# Reshaping an antibody against citrate lyase acyl carrier protein

The surface that this antibody covered was a largely helical face of citrate lyase acyl carrier protein from Bacillota, edged by loops and mixing charged side chains with nonpolar ones. The binder was an Fv, the paired heavy and light variable domains.

The target sequence: MKILNTAVAGTLESSDVYVKVEPSDTLEISIESVVYNQFAEEIRASVESVLNELGVESGKISINDKGAIDCVIQARVETAIKRAGGNH

The starting antibody: VH: QVQLQESGPGLVKPSQTLSLTCTVSGYIFRPKVLWNWIRQHPGKGLEWIGYIYLNGHTEYNPSLKSRVTISRDTSKNQFSLKLSSVTAADTAVYYCARDDYRDSYWGQGTLVTVSS VL: DVVMTQSPLSLPVTLGQPASISCRSSQSLEDSDGNYFMEWFQQRPGQSPRLLIYGATFRASGVPDRFSGSGSGTDFTLKISRVEAEDVGVYYCYQRSKFPPTFGQGTKLEIK

Structure prediction before any mutation:
Amino acid sequence: MKILNTAVAGTLESSDVYVKVEPSDTLEISIESVVYNQFAEEIRASVESVLNELGVESGKISINDKGAIDCVIQARVETAIKRAGGNH
Amino acid sequence: QVQLQESGPGLVKPSQTLSLTCTVSGYIFRPKVLWNWIRQHPGKGLEWIGYIYLNGHTEYNPSLKSRVTISRDTSKNQFSLKLSSVTAADTAVYYCARDDYRDSYWGQGTLVTVSS
Amino acid sequence: DVVMTQSPLSLPVTLGQPASISCRSSQSLEDSDGNYFMEWFQQRPGQSPRLLIYGATFRASGVPDRFSGSGSGTDFTLKISRVEAEDVGVYYCYQRSKFPPTFGQGTKLEIK
């Protein structure tokens, strides 16, 4: 899948994650999290797992995590990417 | 490849405490993933018991909450279930399971019979 | 608690024919982004449950494409386009959108 448009998913509420994706020629993952110092690499791995599954090779993926569990992070990333591709 | 294996006594007397351990291999125990206990009653369906999450935080099925304790030992890659004051109604196959977004990993299950 | 109600509870099917299992939740499972934490599991005789469908509609890794999930809100369906002998077992719907997580009663699929 390709990120063709800017799209968002999730919220900034406690226990959620806010995900923004934007078109780009490179692949960039930016992470902010209330648990960044302890879990940034786990969050990145979860994001990368979704990107690999969906075949996304480029784009800017911005994560603002407010303490989401792993499956919520992955669900929001997938939703944002699908919204950004134009076909549902 | 995450693998989960339940262990513990297969027979427990009424009013005693059921105690089970789940040993996790093939993956480092991680605090952002949910580690569940689920049971299946004979001739009935599945019932979620509870999970352990992030630094020992637990959530329990309200129907069992007064009798359930789930704990972890990260040094041994284990998490455990204690169910107190058991009756014949607690006879079931007990599973440990890890919930992922796209996958779910279950142990093979262990039968616990509550009988005098 | 969210009650998950499956229909039918017993499903005899001729080999090679389609099968359909319904699951209805007592509350909407849709979250604020339209995501569903709703799954279908297959339990073959003597085995642990196996994930078939996640997010109400997506196949898990390694699941044959004859399995499909559909639905939204409170009404969900698992379909098998052509039943094979290895499909015998009990099928459960499961939700973890609302606390506590709950299972349907199960649907026993048999070859007639």

Every structure and outcome here came from computation, with nothing measured at the bench. Each variant was built on the parent sequence, meaning the best design up to that point. Numbering runs sequentially along each chain. Antibody residues are marked heavy or light, and unmarked residues belong to the target.

## Heavy Y101W with light D31H, D33Q and N35Q

Engineered into the parent sequence, heavy Y101W and light D31H, D33Q and N35Q loosened predicted binding. Light Asp31 and Asp33 had formed salt bridges with Arg76, light Asn35 had hydrogen-bonded to it, and heavy Tyr101 had rested against the same helix. The variant had no reliable pose, but removing two acids beside an arginine was plausibly costly.

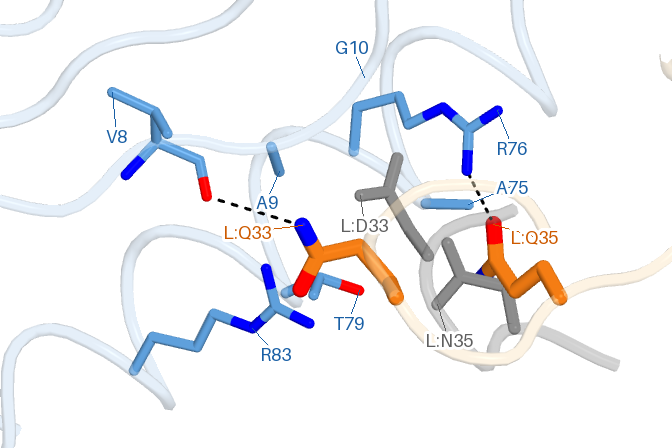
Light D33Q and N35Q near Arg76, Thr79 and Arg83, with old side chains gray, new ones orange and target residues blue. Dashes in these pictures mark polar contacts in a single prediction; a bond that most other predictions lack is treated as absent in the text.

## Light D31E, D33N, N35S and R96K

Light D31E, D33N, N35S and R96K left the modelled hold looser than the parent's. These were conservative mutations, yet they altered reach or charge at three partners of Arg76 and replaced light Arg96, which had touched Cys71. With the binding arrangement uncertain, none could be singled out.

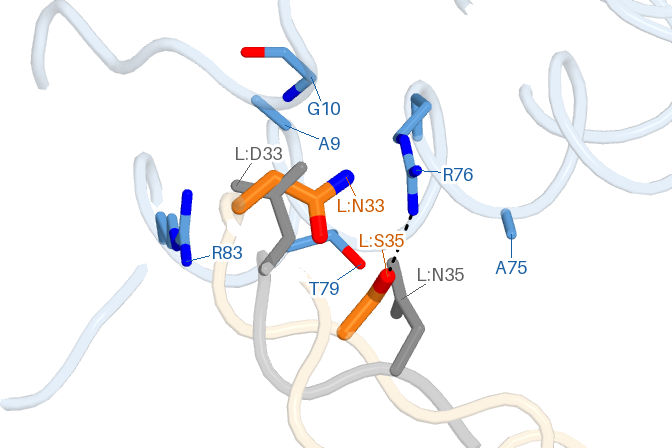
Light D33N and N35S near Gly10, Arg76, Thr79 and Arg83.

## Heavy R30K, L34M and R102M with light N35T

The variant with heavy R30K, L34M and R102M and light N35T was predicted to be a worse binder than its parent. Heavy Arg102, in CDR-H3, had lain against Glu53 and paired with Glu78. Methionine offered length without the positive charge, a possible liability, although no dependable structure emerged to check this.

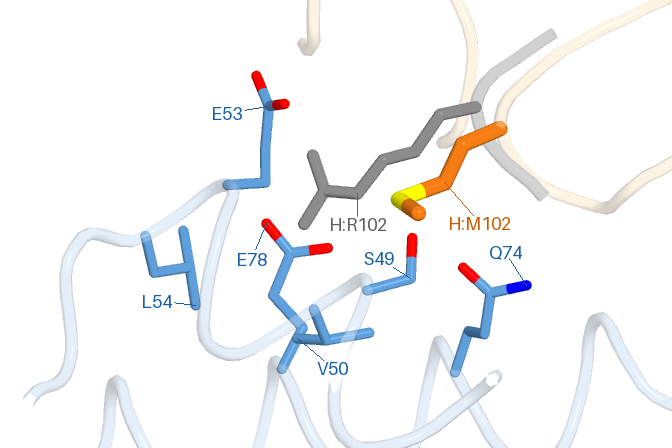
Heavy R102M, overlaid on the parent pose, near Glu53 and Glu78.

## Light D31Q, N35F and F37R

Introducing light D31Q, N35F and F37R weakened predicted binding, and the pose was unresolved. Light Phe37 had covered the nonpolar Cys71, Val72 and Ala75, where arginine seemed a poor match. Phenylalanine at light 35, meanwhile, could not supply the old hydrogen bonds to Arg76 and Thr79.

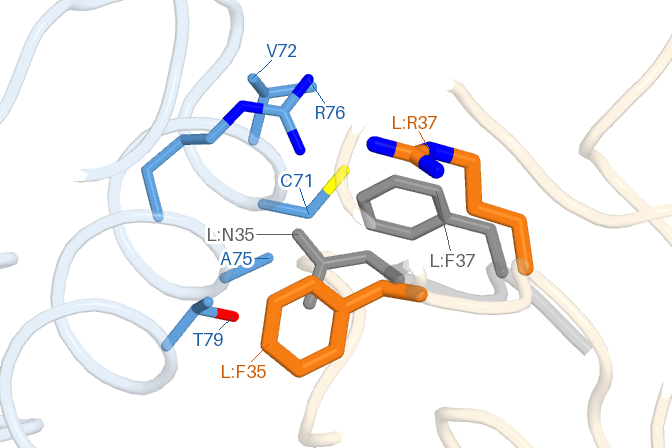
Light F37R and N35F, overlaid on the parent pose, near Cys71, Val72, Ala75 and Arg76.

## Heavy R30G and L54K with light F37L and R96K

Heavy R30G and L54K with light F37L and R96K also left the computed grip looser. The two heavy positions had made little or no contact, whereas both light positions had touched Cys71. Leucine may have covered that patch less fully than phenylalanine, but the model could not place this variant with confidence.

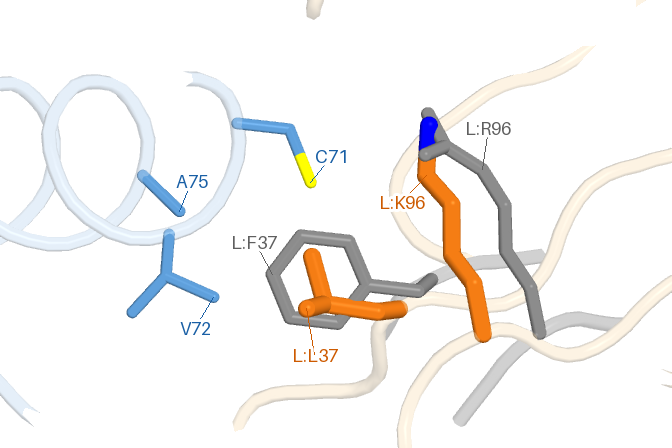
Light F37L and R96K near Cys71, Val72 and Ala75.

## Heavy N55D

The heavy N55D variant was a better predicted binder and became the parent sequence. Neither asparagine nor aspartate at this CDR-H2 position touched the target consistently, so the contacts did not explain the gain.

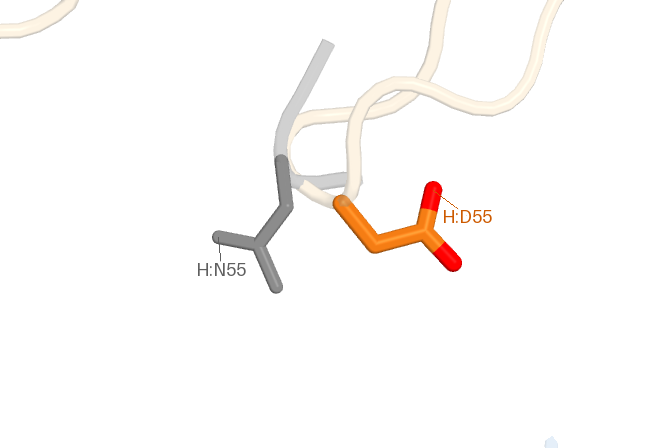
Heavy N55D, with no target residue close enough to draw.

## Heavy L34F and R102L with light D33S

Added to the new parent, heavy L34F and R102L and light D33S greatly loosened predicted binding. Heavy Leu34 had packed against Ile69, heavy Arg102 against Glu53, and light Asp33 had bridged Arg76 and Arg83. Extra bulk or either lost charge could have mattered, and no trustworthy pose distinguished them.

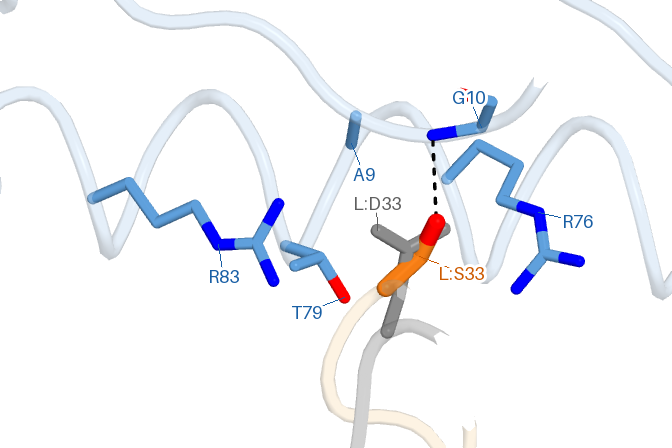
Light D33S near Gly10, Arg76 and Arg83.

## Heavy V33R and R102I with light R96K

Heavy V33R and R102I with light R96K left the modelled hold far looser. Heavy Val33 had sat against Asp70, and light Arg96 had only brushed Cys71. The pose was again uncertain, but a nonpolar residue had once more replaced heavy Arg102 beside the target's glutamates, a recurring suspect.

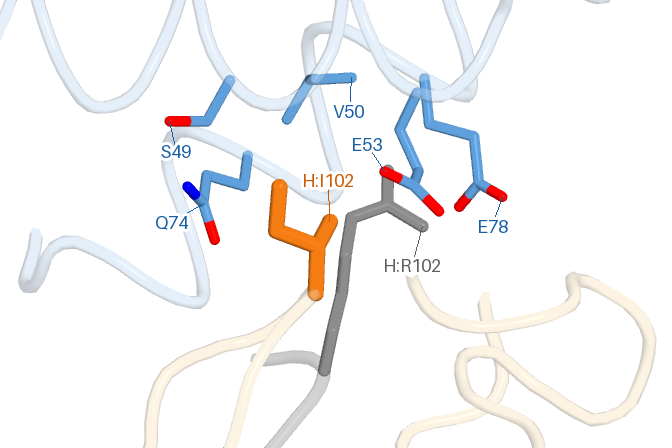
Heavy R102I near Glu53, Gln74 and Glu78.

## Heavy L54K and D103N with light S32K and D33G

The variant carrying heavy L54K and D103N and light S32K and D33G was predicted to bind better, and all four mutations were carried forward. Light Ser32 had grazed Arg76. The new lysine reached an acidic loop, pairing with Glu13, lying against Asp16 and hydrogen-bonding to the Ser14 backbone.

Those contacts may have compensated for light Gly33 giving up the salt bridges to Arg76 and Arg83, which proved dispensable in this combination. Heavy 54 eased away from Phe39, and heavy 103 made no lasting contact before or after.

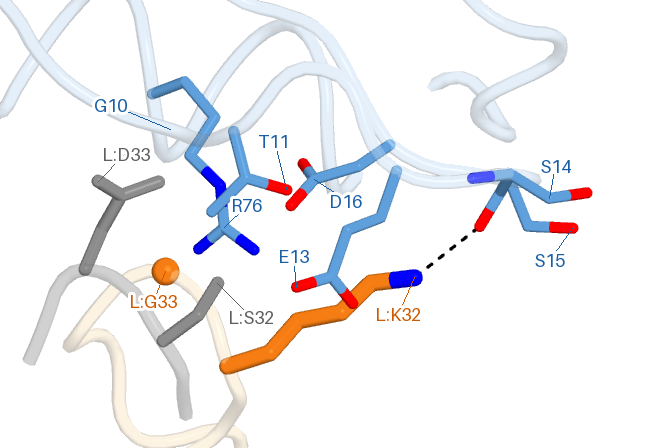
Light D33G and S32K near Glu13, Ser14, Asp16 and Arg76, with the parent overlaid on the new pose.

## Heavy P31D with light G34S and N35W

Built into that parent, heavy P31D and light G34S and N35W sharply weakened predicted binding, leaving no convincing pose. Heavy Pro31 had packed against Phe39 and Glu42, so aspartate risked repelling the latter. Tryptophan may have been too bulky where light Asn35 had fitted against Ala75, Arg76 and Thr79.

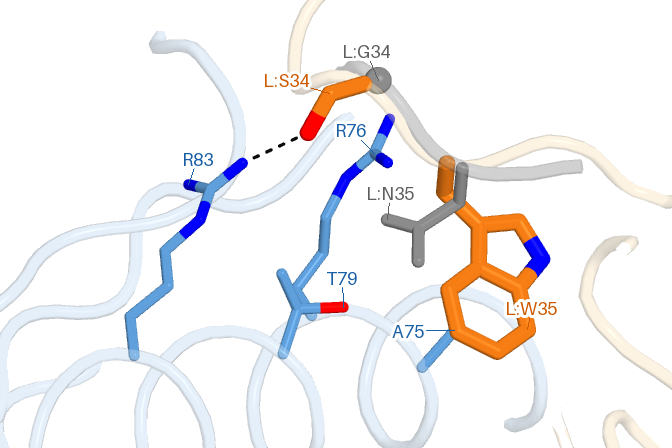
Light N35W and G34S near Ala75, Arg76 and Thr79.

## Heavy K32G

Heavy K32G left the predicted hold far tighter and was kept. This CDR-H1 lysine had packed against Phe39 and hydrogen-bonded to the backbones of Ala68 and Asp70. Glycine instead made a backbone hydrogen bond to Glu42.

Elsewhere, heavy Tyr53 gained hydrogen bonds to Asp70, and heavy Lys54 formed a salt bridge with it. Heavy Pro31 left Phe39, and heavy Tyr101 lost its bond to Glu78. Removing the side chain apparently let the loops settle differently, bringing CDR-H2 onto Asp70.

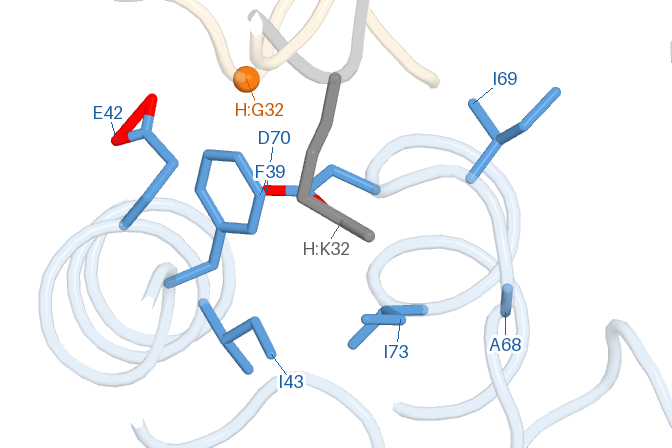
Heavy K32G near Phe39, Glu42, Ala68 and Asp70.

## Heavy V33Y and D99S with light N35D

The variant with heavy V33Y and D99S and light N35D was a better computed binder and became the parent. Light Asp35 kept asparagine's contact with Ala75 and hydrogen bond to Thr79, while the hydrogen bond to Arg76 became a salt bridge. Adding charge without changing shape was a likely benefit. Neither heavy position held a stable contact before or after, but indirect contributions remained possible.

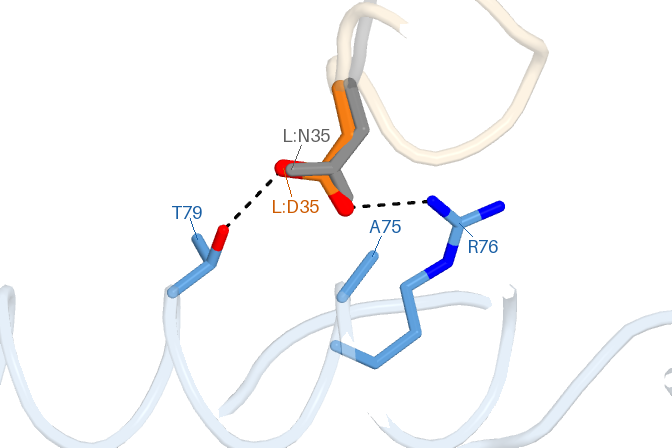
Light N35D near Ala75, Arg76 and Thr79.

## Light D31T

Engineered into the parent sequence, light D31T loosened predicted binding. The salt bridge to Arg76 became a hydrogen bond, and light Asp35 lost its packing against Ala75. This single mutation suggested that a neutral polar group could not stand in for aspartate here. Since the variant with glutamate had also fallen short, length may have mattered too.

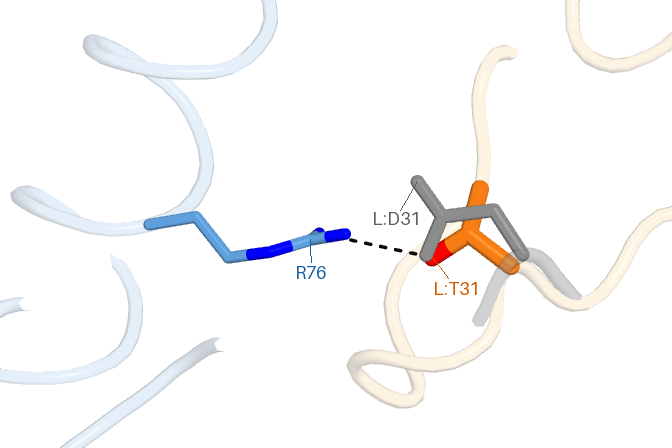
Light D31T beside Arg76.

## Heavy I28A, K54Y and H57N with light K32S

Heavy I28A, K54Y and H57N with light K32S left the modelled grip much looser. Tyrosine at heavy 54 still met Phe39 but lacked the salt bridge to Asp70. Serine at light 32 lost the bond to Ser14 and only skimmed Asp16. Packing against Gln74 and Ala75 also slipped. Heavy 28 and 57 had no regular contacts, making the two lost lysines the likelier causes.

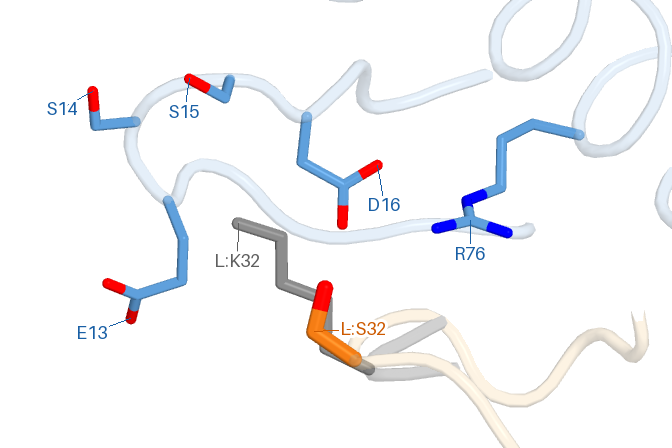
Light K32S near Glu13, Ser14, Asp16 and Arg76.

## Heavy Y101I and N103Y with light D31S

The variant with heavy Y101I and N103Y and light D31S was predicted to be a far worse binder. Heavy Tyr101 had spanned Cys71, Gln74, Ala75 and Glu78, a broad surface that isoleucine would probably cover poorly. Heavy Asn103, by now hydrogen-bonded to Glu53, was also replaced, as was an acid paired with Arg76. No credible pose separated these effects.

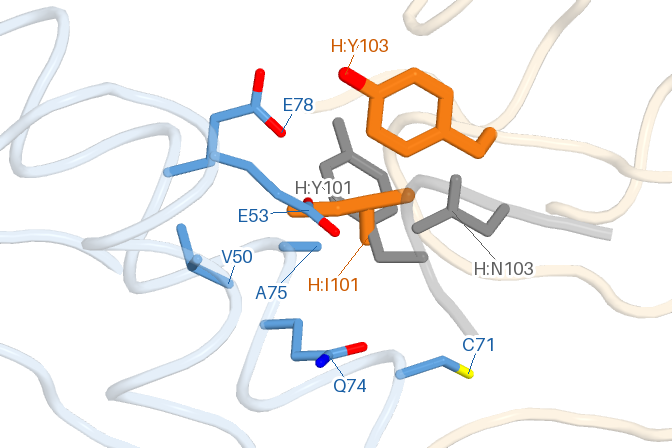
Heavy Y101I and N103Y near Glu53, Cys71, Gln74 and Glu78.

## Heavy R30Y and L34I with light D31K

Placed in the parent, heavy R30Y and L34I and light D31K greatly loosened predicted binding. Heavy 30 traded its salt bridge with Glu42 for packing against Phe39, Glu42 and Asp70, and heavy Ile34 sat more firmly on Ile69. CDR-H1 made further new contacts, but heavy Lys54 lost both Phe39 and Asp70. Light Lys31, sharing the charge of Arg76, found no partner. The added packing apparently could not repay the broken salt bridges.

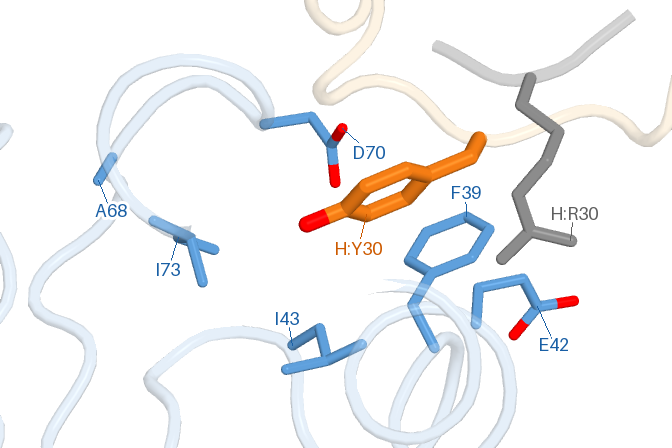
Heavy R30Y near Phe39, Glu42 and Asp70, with the parent overlaid on the new pose.

## Heavy G32K

Heavy G32K left the computed hold looser than the parent's. Glycine had only brushed Glu42 and Asp70, while lysine packed against Asp70, and heavy Asp100 no longer sat close to the like-charged Glu53. Both changes looked helpful, so the contacts did not explain the loss. The result nevertheless agreed with the earlier preference for glycine.

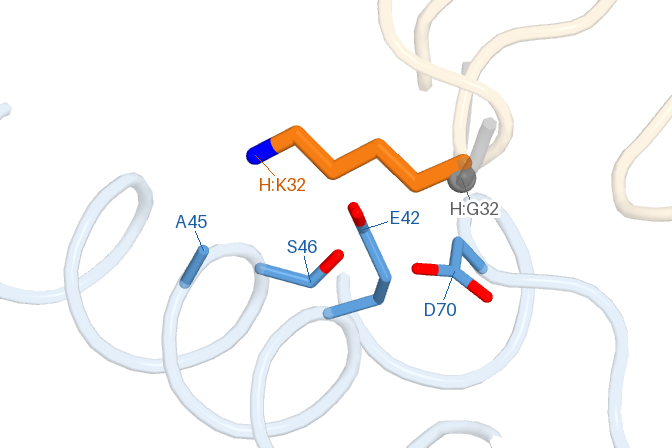
Heavy G32K near Glu42 and Asp70.

## What this target wanted from a binder

The best design combined heavy K32G, V33Y, L54K, N55D, D99S and D103N with light S32K, D33G and N35D. It had a confidently modelled interface and was predicted to bind far better than the starting antibody.

Its sequence: VH: QVQLQESGPGLVKPSQTLSLTCTVSGYIFRPGYLWNWIRQHPGKGLEWIGYIYKDGHTEYNPSLKSRVTISRDTSKNQFSLKLSSVTAADTAVYYCARSDYRNSYWGQGTLVTVSS VL: DVVMTQSPLSLPVTLGQPASISCRSSQSLEDKGGDYFMEWFQQRPGQSPRLLIYGATFRASGVPDRFSGSGSGTDFTLKISRVEAEDVGVYYCYQRSKFPPTFGQGTKLEIK

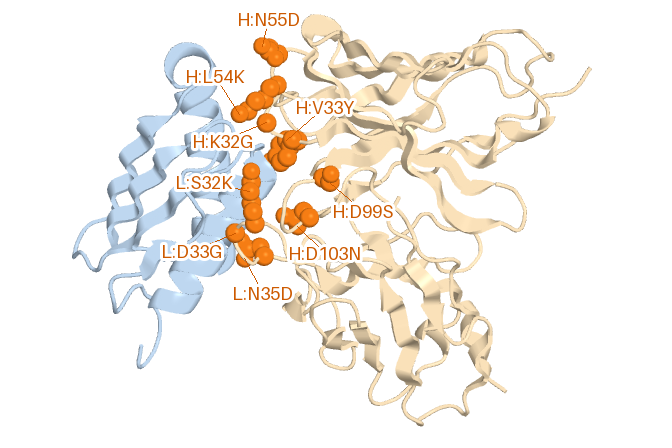
The final complex, with the target pale blue, the antibody pale orange and mutated side chains as orange spheres.

The predictions favored an aromatic center surrounded by complementary charges. Light Phe37 and heavy Tyr101 covered the helix around Cys71 and Ala75, with heavy Tyr53 on Ile69. Short acids at light 31 and 35 engaged Arg76. Basic side chains met the target's acids: heavy Arg30 at Glu42, heavy Lys54 at Asp70, heavy Arg102 at Glu53 and Glu78, and light Lys32 beside Asp16.

Single mutations gave the clearest support, for glycine over lysine at heavy 32, aspartate over threonine at light 31 and, without an evident reason, aspartate over asparagine at heavy 55. The other preferences rested on combined mutations. With that caution, the predictions favored keeping both central aromatics and avoiding bulk at light 35, nonpolar residues at heavy 102, and any trade of these salt bridges for extra packing.